The target is an organic solvent tolerance-like N-terminal domain-containing protein from Gammaproteobacteria, possibly just one domain of it, and the binder is a 72-residue minibinder.

The target sequence: MKSWKQMFYRSFLLFLLFFLASKASSTEYEIQAEMVEIDTEKNFIKYLEKVTFNSNEISFKANELIVNQNNEQIDASGSPIELSFRENGEKINGQANKLQIIQNTLFLRDNVIIFRQGNEIKTQEVKIILKEND

The starting binder: EEEEERFQVVLIIRLDGGVYRLRAYAKSPAEAQELERLFQKLAAALKKGEMTPEEIEEELRRLGFRVRVERQ

A model of the two together, with the target as the first chain:
């Protein structure tokens, strides 16, 4: 039996979801893995096996990823990590064995390759600012 | 069977006498994410002394999760 209360409740929940989403901070990401370890003493969350990281600024796949719960610093490793990120609206692909995110800065280290405009740029380290404060 | 619940979340609890590993299983990425959020809340309750490891295990089973416990 349909009722006004059921329709109101569903509409109210949809409004709440919109309200919460609009209040979300500018730094949102999602991490998926087949295994997650939460250590009660170390204040780290460790993601293992088929790790994926997705945000508006960067997406990558890794073998391992650690989130430091004290400062939200992200450290990842792979063989290699495969990533894509945006710089001035351009989607750029790359790979590296080590990846670190501190605030809005991306660091790539160890056998870094950036694919841009049909070219490969090979280096040992790259620093990329993911979001501009304009 | 094992492919049906291939996602795992492990809570590592360090006690005076050793390490207690509480492992729960999930069937999908979405369920695994919910389980991860739940584990973070349970870990916070444990740190505050509001729950014991045994109470956490029981709560996970009450919610329908398959749980394994390893002690060292």
């Amino acid at each position: 039996m349909k009722s006004w209360k059921q329709m109101f409740y569903r509409s109210f929940l949809l409004f709440l979801l919109f309200f919460l989403a609009s209040k979300a901070s500018s730094t949102e990401y999602e991490i998926q893995a087949e295994m997650v370890e939460i250590d009660t003493e170390k204040n780290f969350i460790k993601y293992l096996e088929k790790v994926t990281f997705n945000s508006n600024e960067i997406s990558f796949k890794a073998n391992e990823l650690i989130v430091n719960q004290n400062n939200e610093q992200i450290d990842a490793s792979g063989s290699p990590i495969e990533l894509s990120f945006r710089e001035n609206g351009e989607k750029i692909n790359g790979q590296a064995n080590k990846l670190q995110i501190i605030q809005n800065t991306l660091f790539l280290r160890d056998n870094v390759i950036i694919f841009r405009q049909g070219n490969e740029i090979k280096t040992q380290e790259v620093k990329i600012i993911l979001k501009e404060n304009d | 069977e094992e492919e049906e619940e291939r996602f795992q979340v492990v809570l590592i609890i360090r006690l005076d006498g050793g390490v207690y590993r509480l492992r729960a299983y999930a069937k999908s990425p979405a369920e695994a994410q919910e389980l991860e959020r739940l584990f973070q809340k349970l870990a916070a309750a444990l740190k505050k002394g509001e729950m014991t490891p045994e109470e956490i295990e029981e709560e996970l089973r009450r919610l329908g999760f398959r749980v394994r416990v390893e002690r060292q």

The site centres on a target strand running from Glu30 to Asp39, with Thr40 and Glu41 in the following loop and Asn43, Ile45 and Tyr47 alongside. The binder's first strand pairs with that strand through backbone hydrogen bonds, while its first helix lies over the neighbouring side chains. All structures and binding effects here come from prediction, not from laboratory tests. Each round edits the binder and compares the result with the incumbent, the best design so far.

Does changing valine 10 to isoleucine and glutamate 36 to glutamine strengthen the binder's hold? No, predicted binding stays roughly where it was. On the first strand, Ile10 keeps valine's backbone bonds and adds packing against target Met35. On the first helix, Gln36 hydrogen-bonds to target Tyr47 as glutamate did. Elsewhere, binder Gln40 and Leu46 lose their packing, perhaps offsetting any gain. The starting design stays.

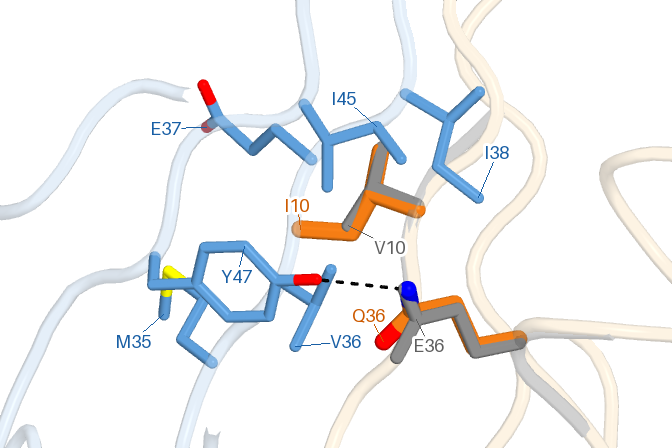
Valine 10 to isoleucine and glutamate 36 to glutamine near target Met35, Val36 and Tyr47, with old side chains gray, new ones orange and target residues blue. These views use one predicted model apiece and draw its polar contacts as dashes; a bond that most other predictions lack is treated as absent in the text.

What effect does isoleucine 13 to proline have on affinity? Predicted affinity decreases, and the edit is dropped. Either residue only grazes target Thr40, but nearby binder Leu11, Ile12 and Arg14 lose contacts with target Thr40 and Asp39, and a new salt bridge from binder Glu31 to target Arg10 does not make up the difference. Proline lacks a backbone NH and may distort the strand beside its pairing residues.

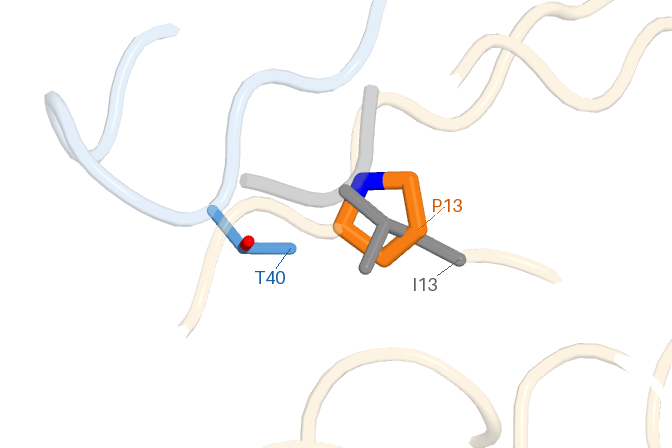
Isoleucine 13 to proline beside target Thr40.

Can you tell whether glutamine 8 to tyrosine with leucine 11 to isoleucine loses or gains affinity? It loses a great deal in the prediction, so neither edit is kept. In the incumbent, Gln8 makes backbone bonds to target Glu34 and Val36, and Leu11 packs against target Ile38 and Thr40. The variant cannot be placed reliably on the target. A bulky ring or a shifted branch might upset this strand, but we cannot separate the two.

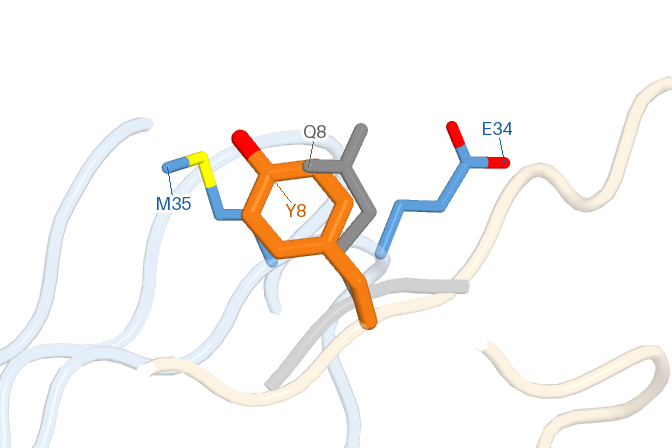
Glutamine 8 to tyrosine, laid onto the incumbent's pose near target Glu34 and Met35.

Would phenylalanine 7 to tyrosine count as affinity maturation? No, modelled affinity stays flat. Both rings, near the start of the first strand, rest against target Ala33 and Glu34. The added hydroxyl finds no new partner, and Phe7 remains.

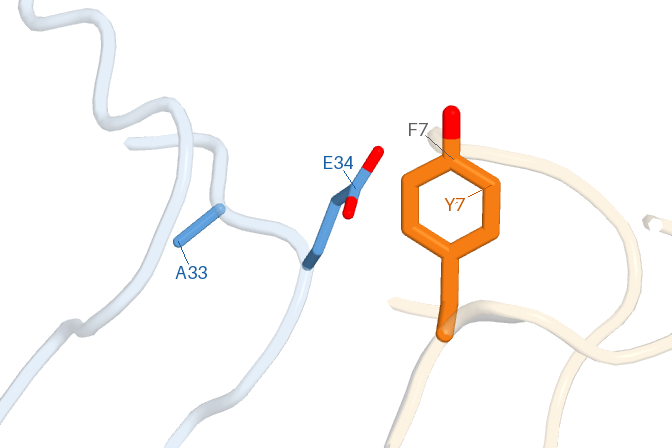
Phenylalanine 7 to tyrosine beside target Ala33 and Glu34.

How would you sum up glutamine 40 to lysine? Predicted binding is essentially unaltered. This helix position packs against target Ile45 either way, presumably through the hydrocarbon stretch that both side chains share. Binder Arg14 gains a salt bridge to target Glu41, to no evident benefit, and the incumbent stands.

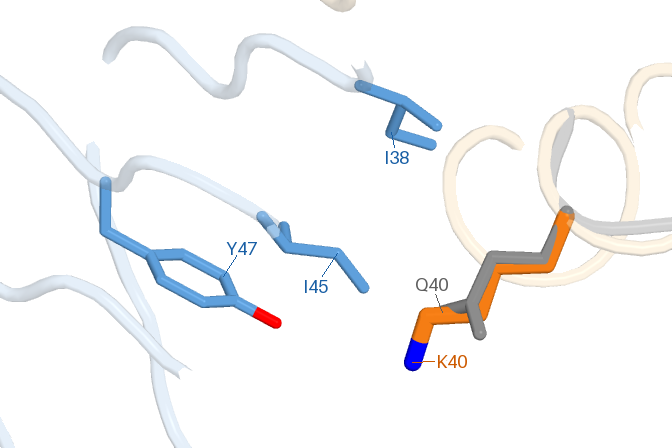
Glutamine 40 to lysine near target Ile38, Ile45 and Tyr47.

Do proline 29 to serine and phenylalanine 39 to lysine tighten the hold? No, predicted binding gets much weaker, and both are discarded. In the first helix, Pro29 only brushed target Gln32, while Phe39 packed against target Ile38; the variant has no dependable pose. Putting a charge against that hydrophobic side chain is a plausible cause, though losing the proline could also matter.

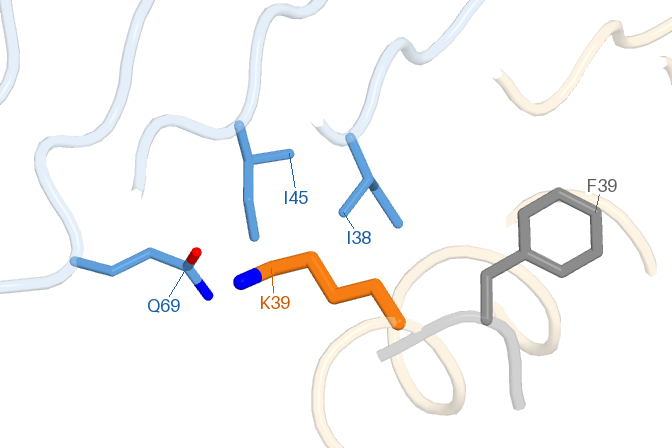
Phenylalanine 39 to lysine, laid onto the incumbent's pose near target Ile38, Ile45 and Gln69.

What does arginine 6 to lysine do to affinity? It has no discernible effect in the model. From the loop before the first strand, either positive side chain forms a salt bridge with target Glu34. Arg6 stays.

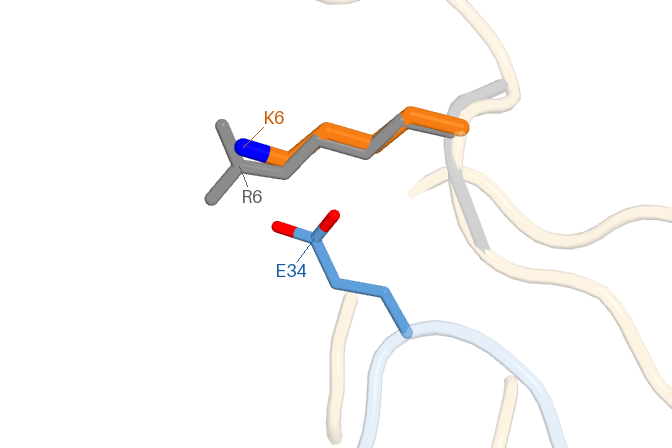
Arginine 6 to lysine beside target Glu34.

Is affinity lost or gained with arginine 21 to tyrosine and glutamine 40 to isoleucine? Neither, by prediction. On the second strand, Tyr21 gives up arginine's salt bridge to target Glu37 and finds no lasting replacement. Ile40 packs against target Ile45 as glutamine did, and binder Glu34 picks up a contact with target Phe18. The bridge may be dispensable, or its loss may be offset. The incumbent is unchanged.

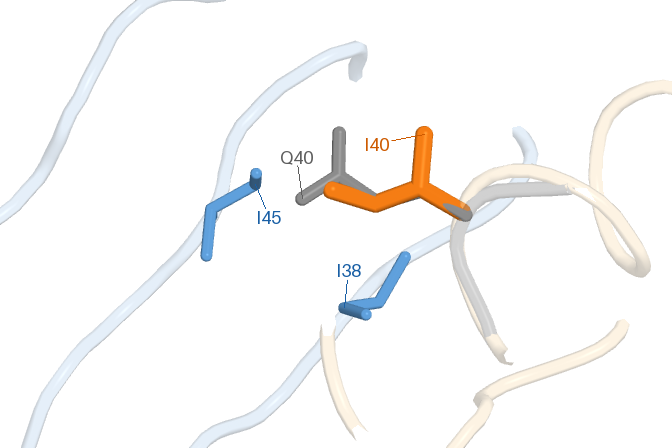
Glutamine 40 to isoleucine near target Ile38 and Ile45.

Would arginine 14 to proline mature affinity? Yes, predicted affinity improves, and this variant becomes the incumbent. Arg14, just beyond the paired stretch of the first strand, formed a salt bridge with target Asp39 and packed against Glu41, but also sat near the like-charged Lys42. Pro14 keeps only the packing, and binder Ile12 and Leu46 each shed a contact. Relief of repulsion or a stiffer backbone could plausibly outweigh those losses.

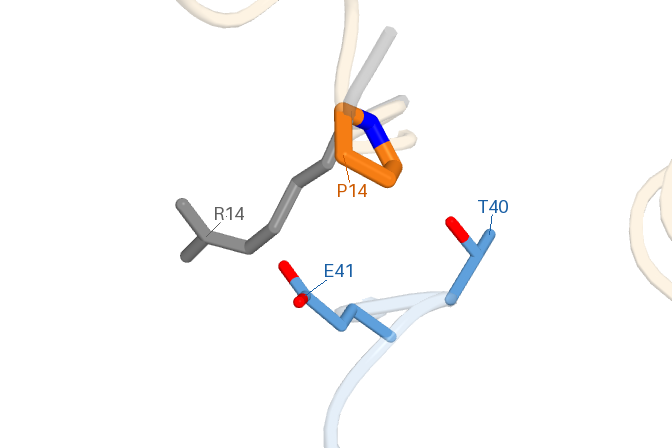
Arginine 14 to proline beside target Thr40 and Glu41.

With Pro14 in place, what is the consequence of valine 10 to isoleucine plus glutamate 36 to glutamine? Computed binding is about the same, and neither is adopted. Ile10 again reaches target Met35, while Gln36 preserves the packing on target Val36 and Tyr47 and the hydrogen bond to the latter. That bond apparently needs no negative charge.

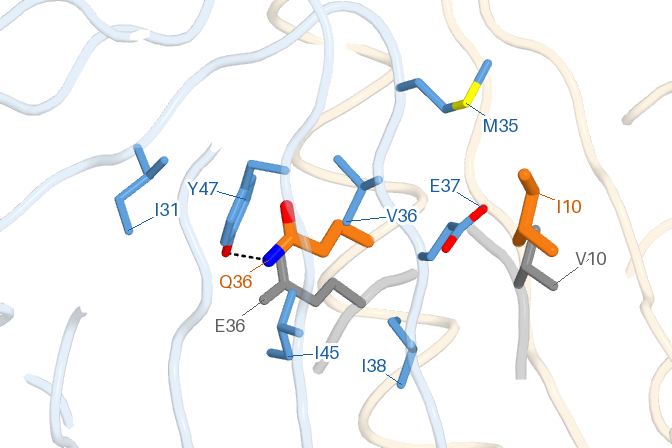
Valine 10 to isoleucine and glutamate 36 to glutamine, with target Met35, Val36, Glu37 and Tyr47.

Does valine 10 to isoleucine strengthen the hold on its own? No, predicted binding hardly moves, so Val10 stays. Both residues are beta-branched, which suits a strand, and both pack against target Glu37 and make backbone bonds to target Val36 and Ile38. The extra reach to Met35 seems to count for little alone.

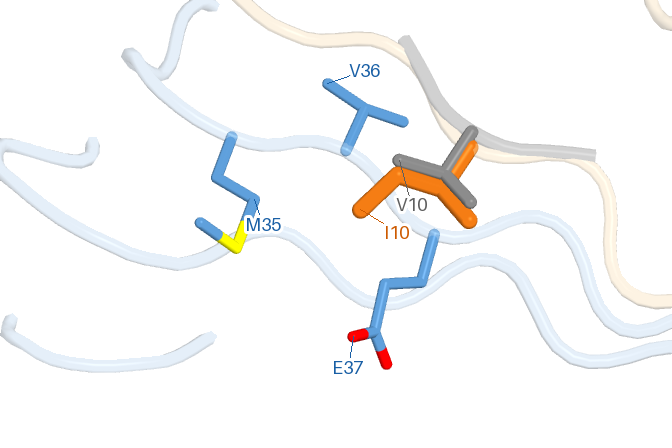
Valine 10 to isoleucine beside target Met35, Val36 and Glu37.

How does affinity respond to valine 10 to isoleucine together with phenylalanine 39 to methionine? Predicted affinity increases, and the new incumbent carries both edits along with Pro14. Ile10 makes its familiar contact with target Met35. Phe39 by now only skims target Ile38, as does Met39, so the contacts do not explain the gain. Since Ile10 alone was neutral, the flexible, nonpolar methionine probably contributes, whether by itself or in combination.

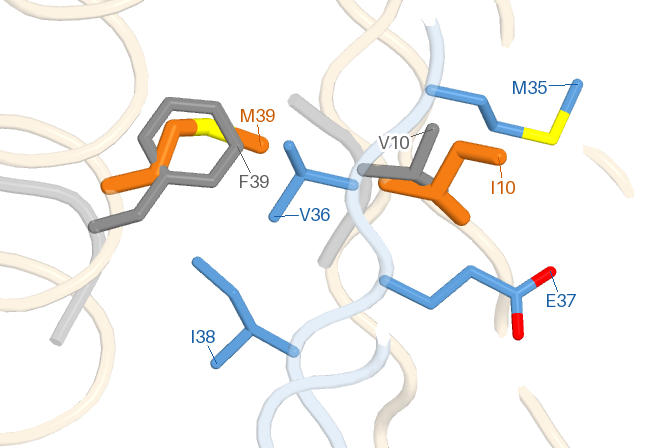
Valine 10 to isoleucine and phenylalanine 39 to methionine along target Met35 to Ile38.

Would you expect isoleucine 13 to proline with glutamate 36 to glutamine to lose or gain affinity? It loses affinity in the model, and the incumbent holds. Gln36 retains glutamate's contacts and Pro13 still grazes target Thr40. Binder Gln40 gains packing on target Ile38, but Leu11 again comes away from Thr40. Proline is the likelier cause, having lowered predicted binding on its own earlier.

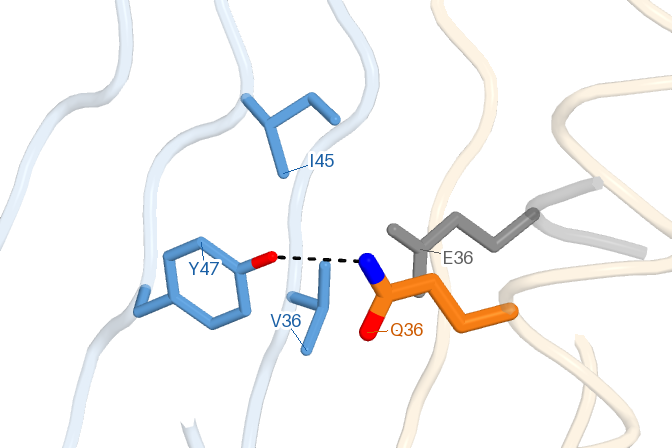
Glutamate 36 to glutamine near target Val36, Ile45 and Tyr47.

Are arginine 6 to proline and glutamine 33 to valine affinity-maturing edits? No, predicted affinity stays level, and they are left behind. Pro6 loses the salt bridge to target Glu34. On the helix, Val33 gives up glutamine's hydrogen bond to target Glu30 and only lightly touches Glu30, Ile31 and Gln32. These polar contacts at the edge of the site appear to add little, perhaps because water competes for them.

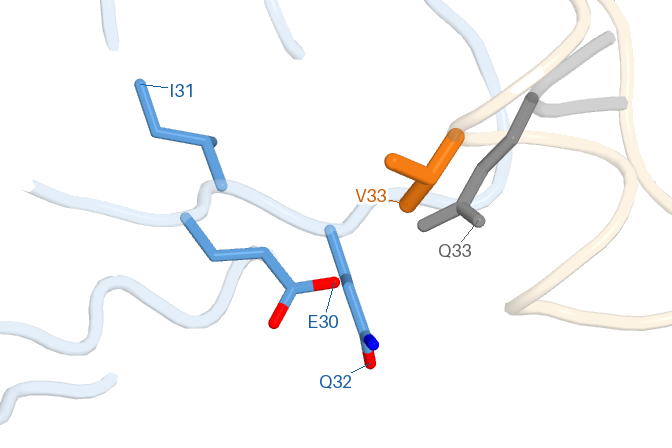
Glutamine 33 to valine near target Glu30, Ile31 and Gln32.

What follows from phenylalanine 7 to tyrosine in the present incumbent? Modelled binding is again unaltered. Either ring packs against target Glu34, suggesting that the hydroxyl is tolerated but idle. Phe7 is retained.

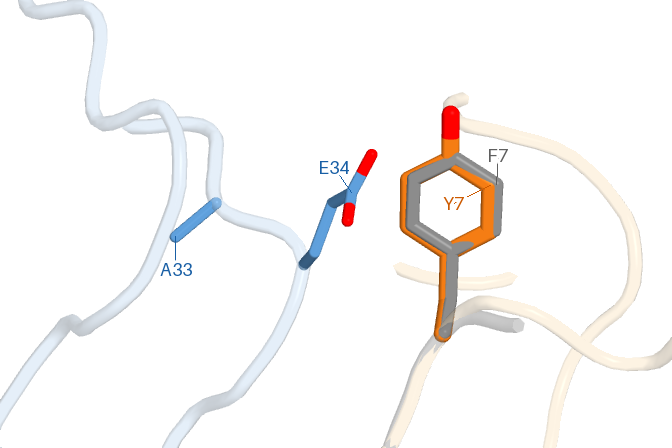
Phenylalanine 7 to tyrosine next to target Ala33 and Glu34.

Do isoleucine 13 to glutamine and leucine 63 to tryptophan strengthen the hold? No, predicted binding falls sharply, and both are rejected. Ile13 made only glancing contact with target Thr40, as did Leu63, on the second helix, with target Tyr9. The variant has no trustworthy pose. With so little direct contact at stake, the edits may disturb the binder's own fold, though neither can be singled out.

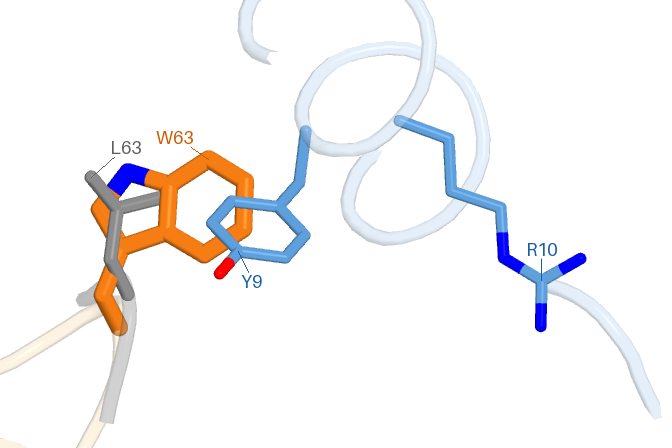
Leucine 63 to tryptophan, laid onto the incumbent's pose near target Tyr9 and Arg10.

The best design overall therefore carries valine 10 to isoleucine, arginine 14 to proline and phenylalanine 39 to methionine. It is predicted to bind far better than the starting design, with a confidently modelled interface.

Its sequence: EEEEERFQVILIIPLDGGVYRLRAYAKSPAEAQELERLMQKLAAALKKGEMTPEEIEEELRRLGFRVRVERQ

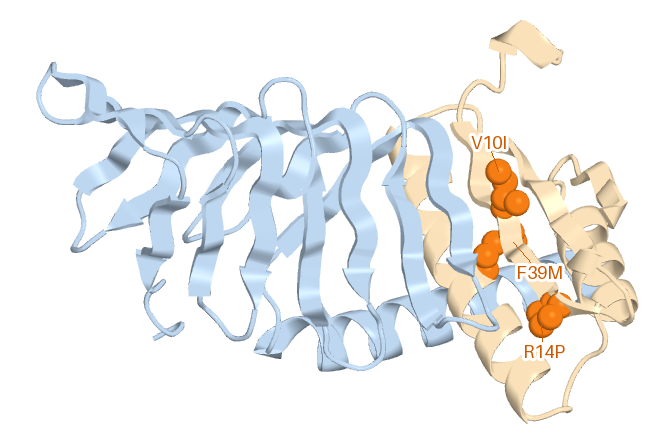
The final complex, with the target pale blue, the binder pale orange and the side chains that differ from the start as orange spheres.

So what does this target want? The predictions favor a strand whose positions 8, 10 and 12 pair, backbone to backbone, with target Glu34, Val36, Ile38 and Thr40. Nonpolar side chains accompany that pairing: binder Val9 on target Val36, Ile10 on Met35 and Glu37, Leu11 on Ile38 and Thr40, and Ile12 on Glu37. Either aromatic residue tried serves at position 7, and proline is preferred to arginine at 14.

On the helix, the predictions favor nonpolar methionine at 39, tested alongside Ile10, and accept glutamate or glutamine at 36 to hydrogen-bond with target Tyr47. Position 40 packs against target Ile45 as glutamine, lysine or isoleucine, while binder Lys47 meets target Thr40 and Asn43. The polar contacts from binder positions 6, 21 and 33 look negotiable.

The clearest thing to avoid is proline at 13, where isoleucine is best kept. The predictions also weigh heavily against Tyr8 with Ile11, Ser29 with Lys39, and Gln13 with Trp63, although the responsible edit within each pair remains unknown.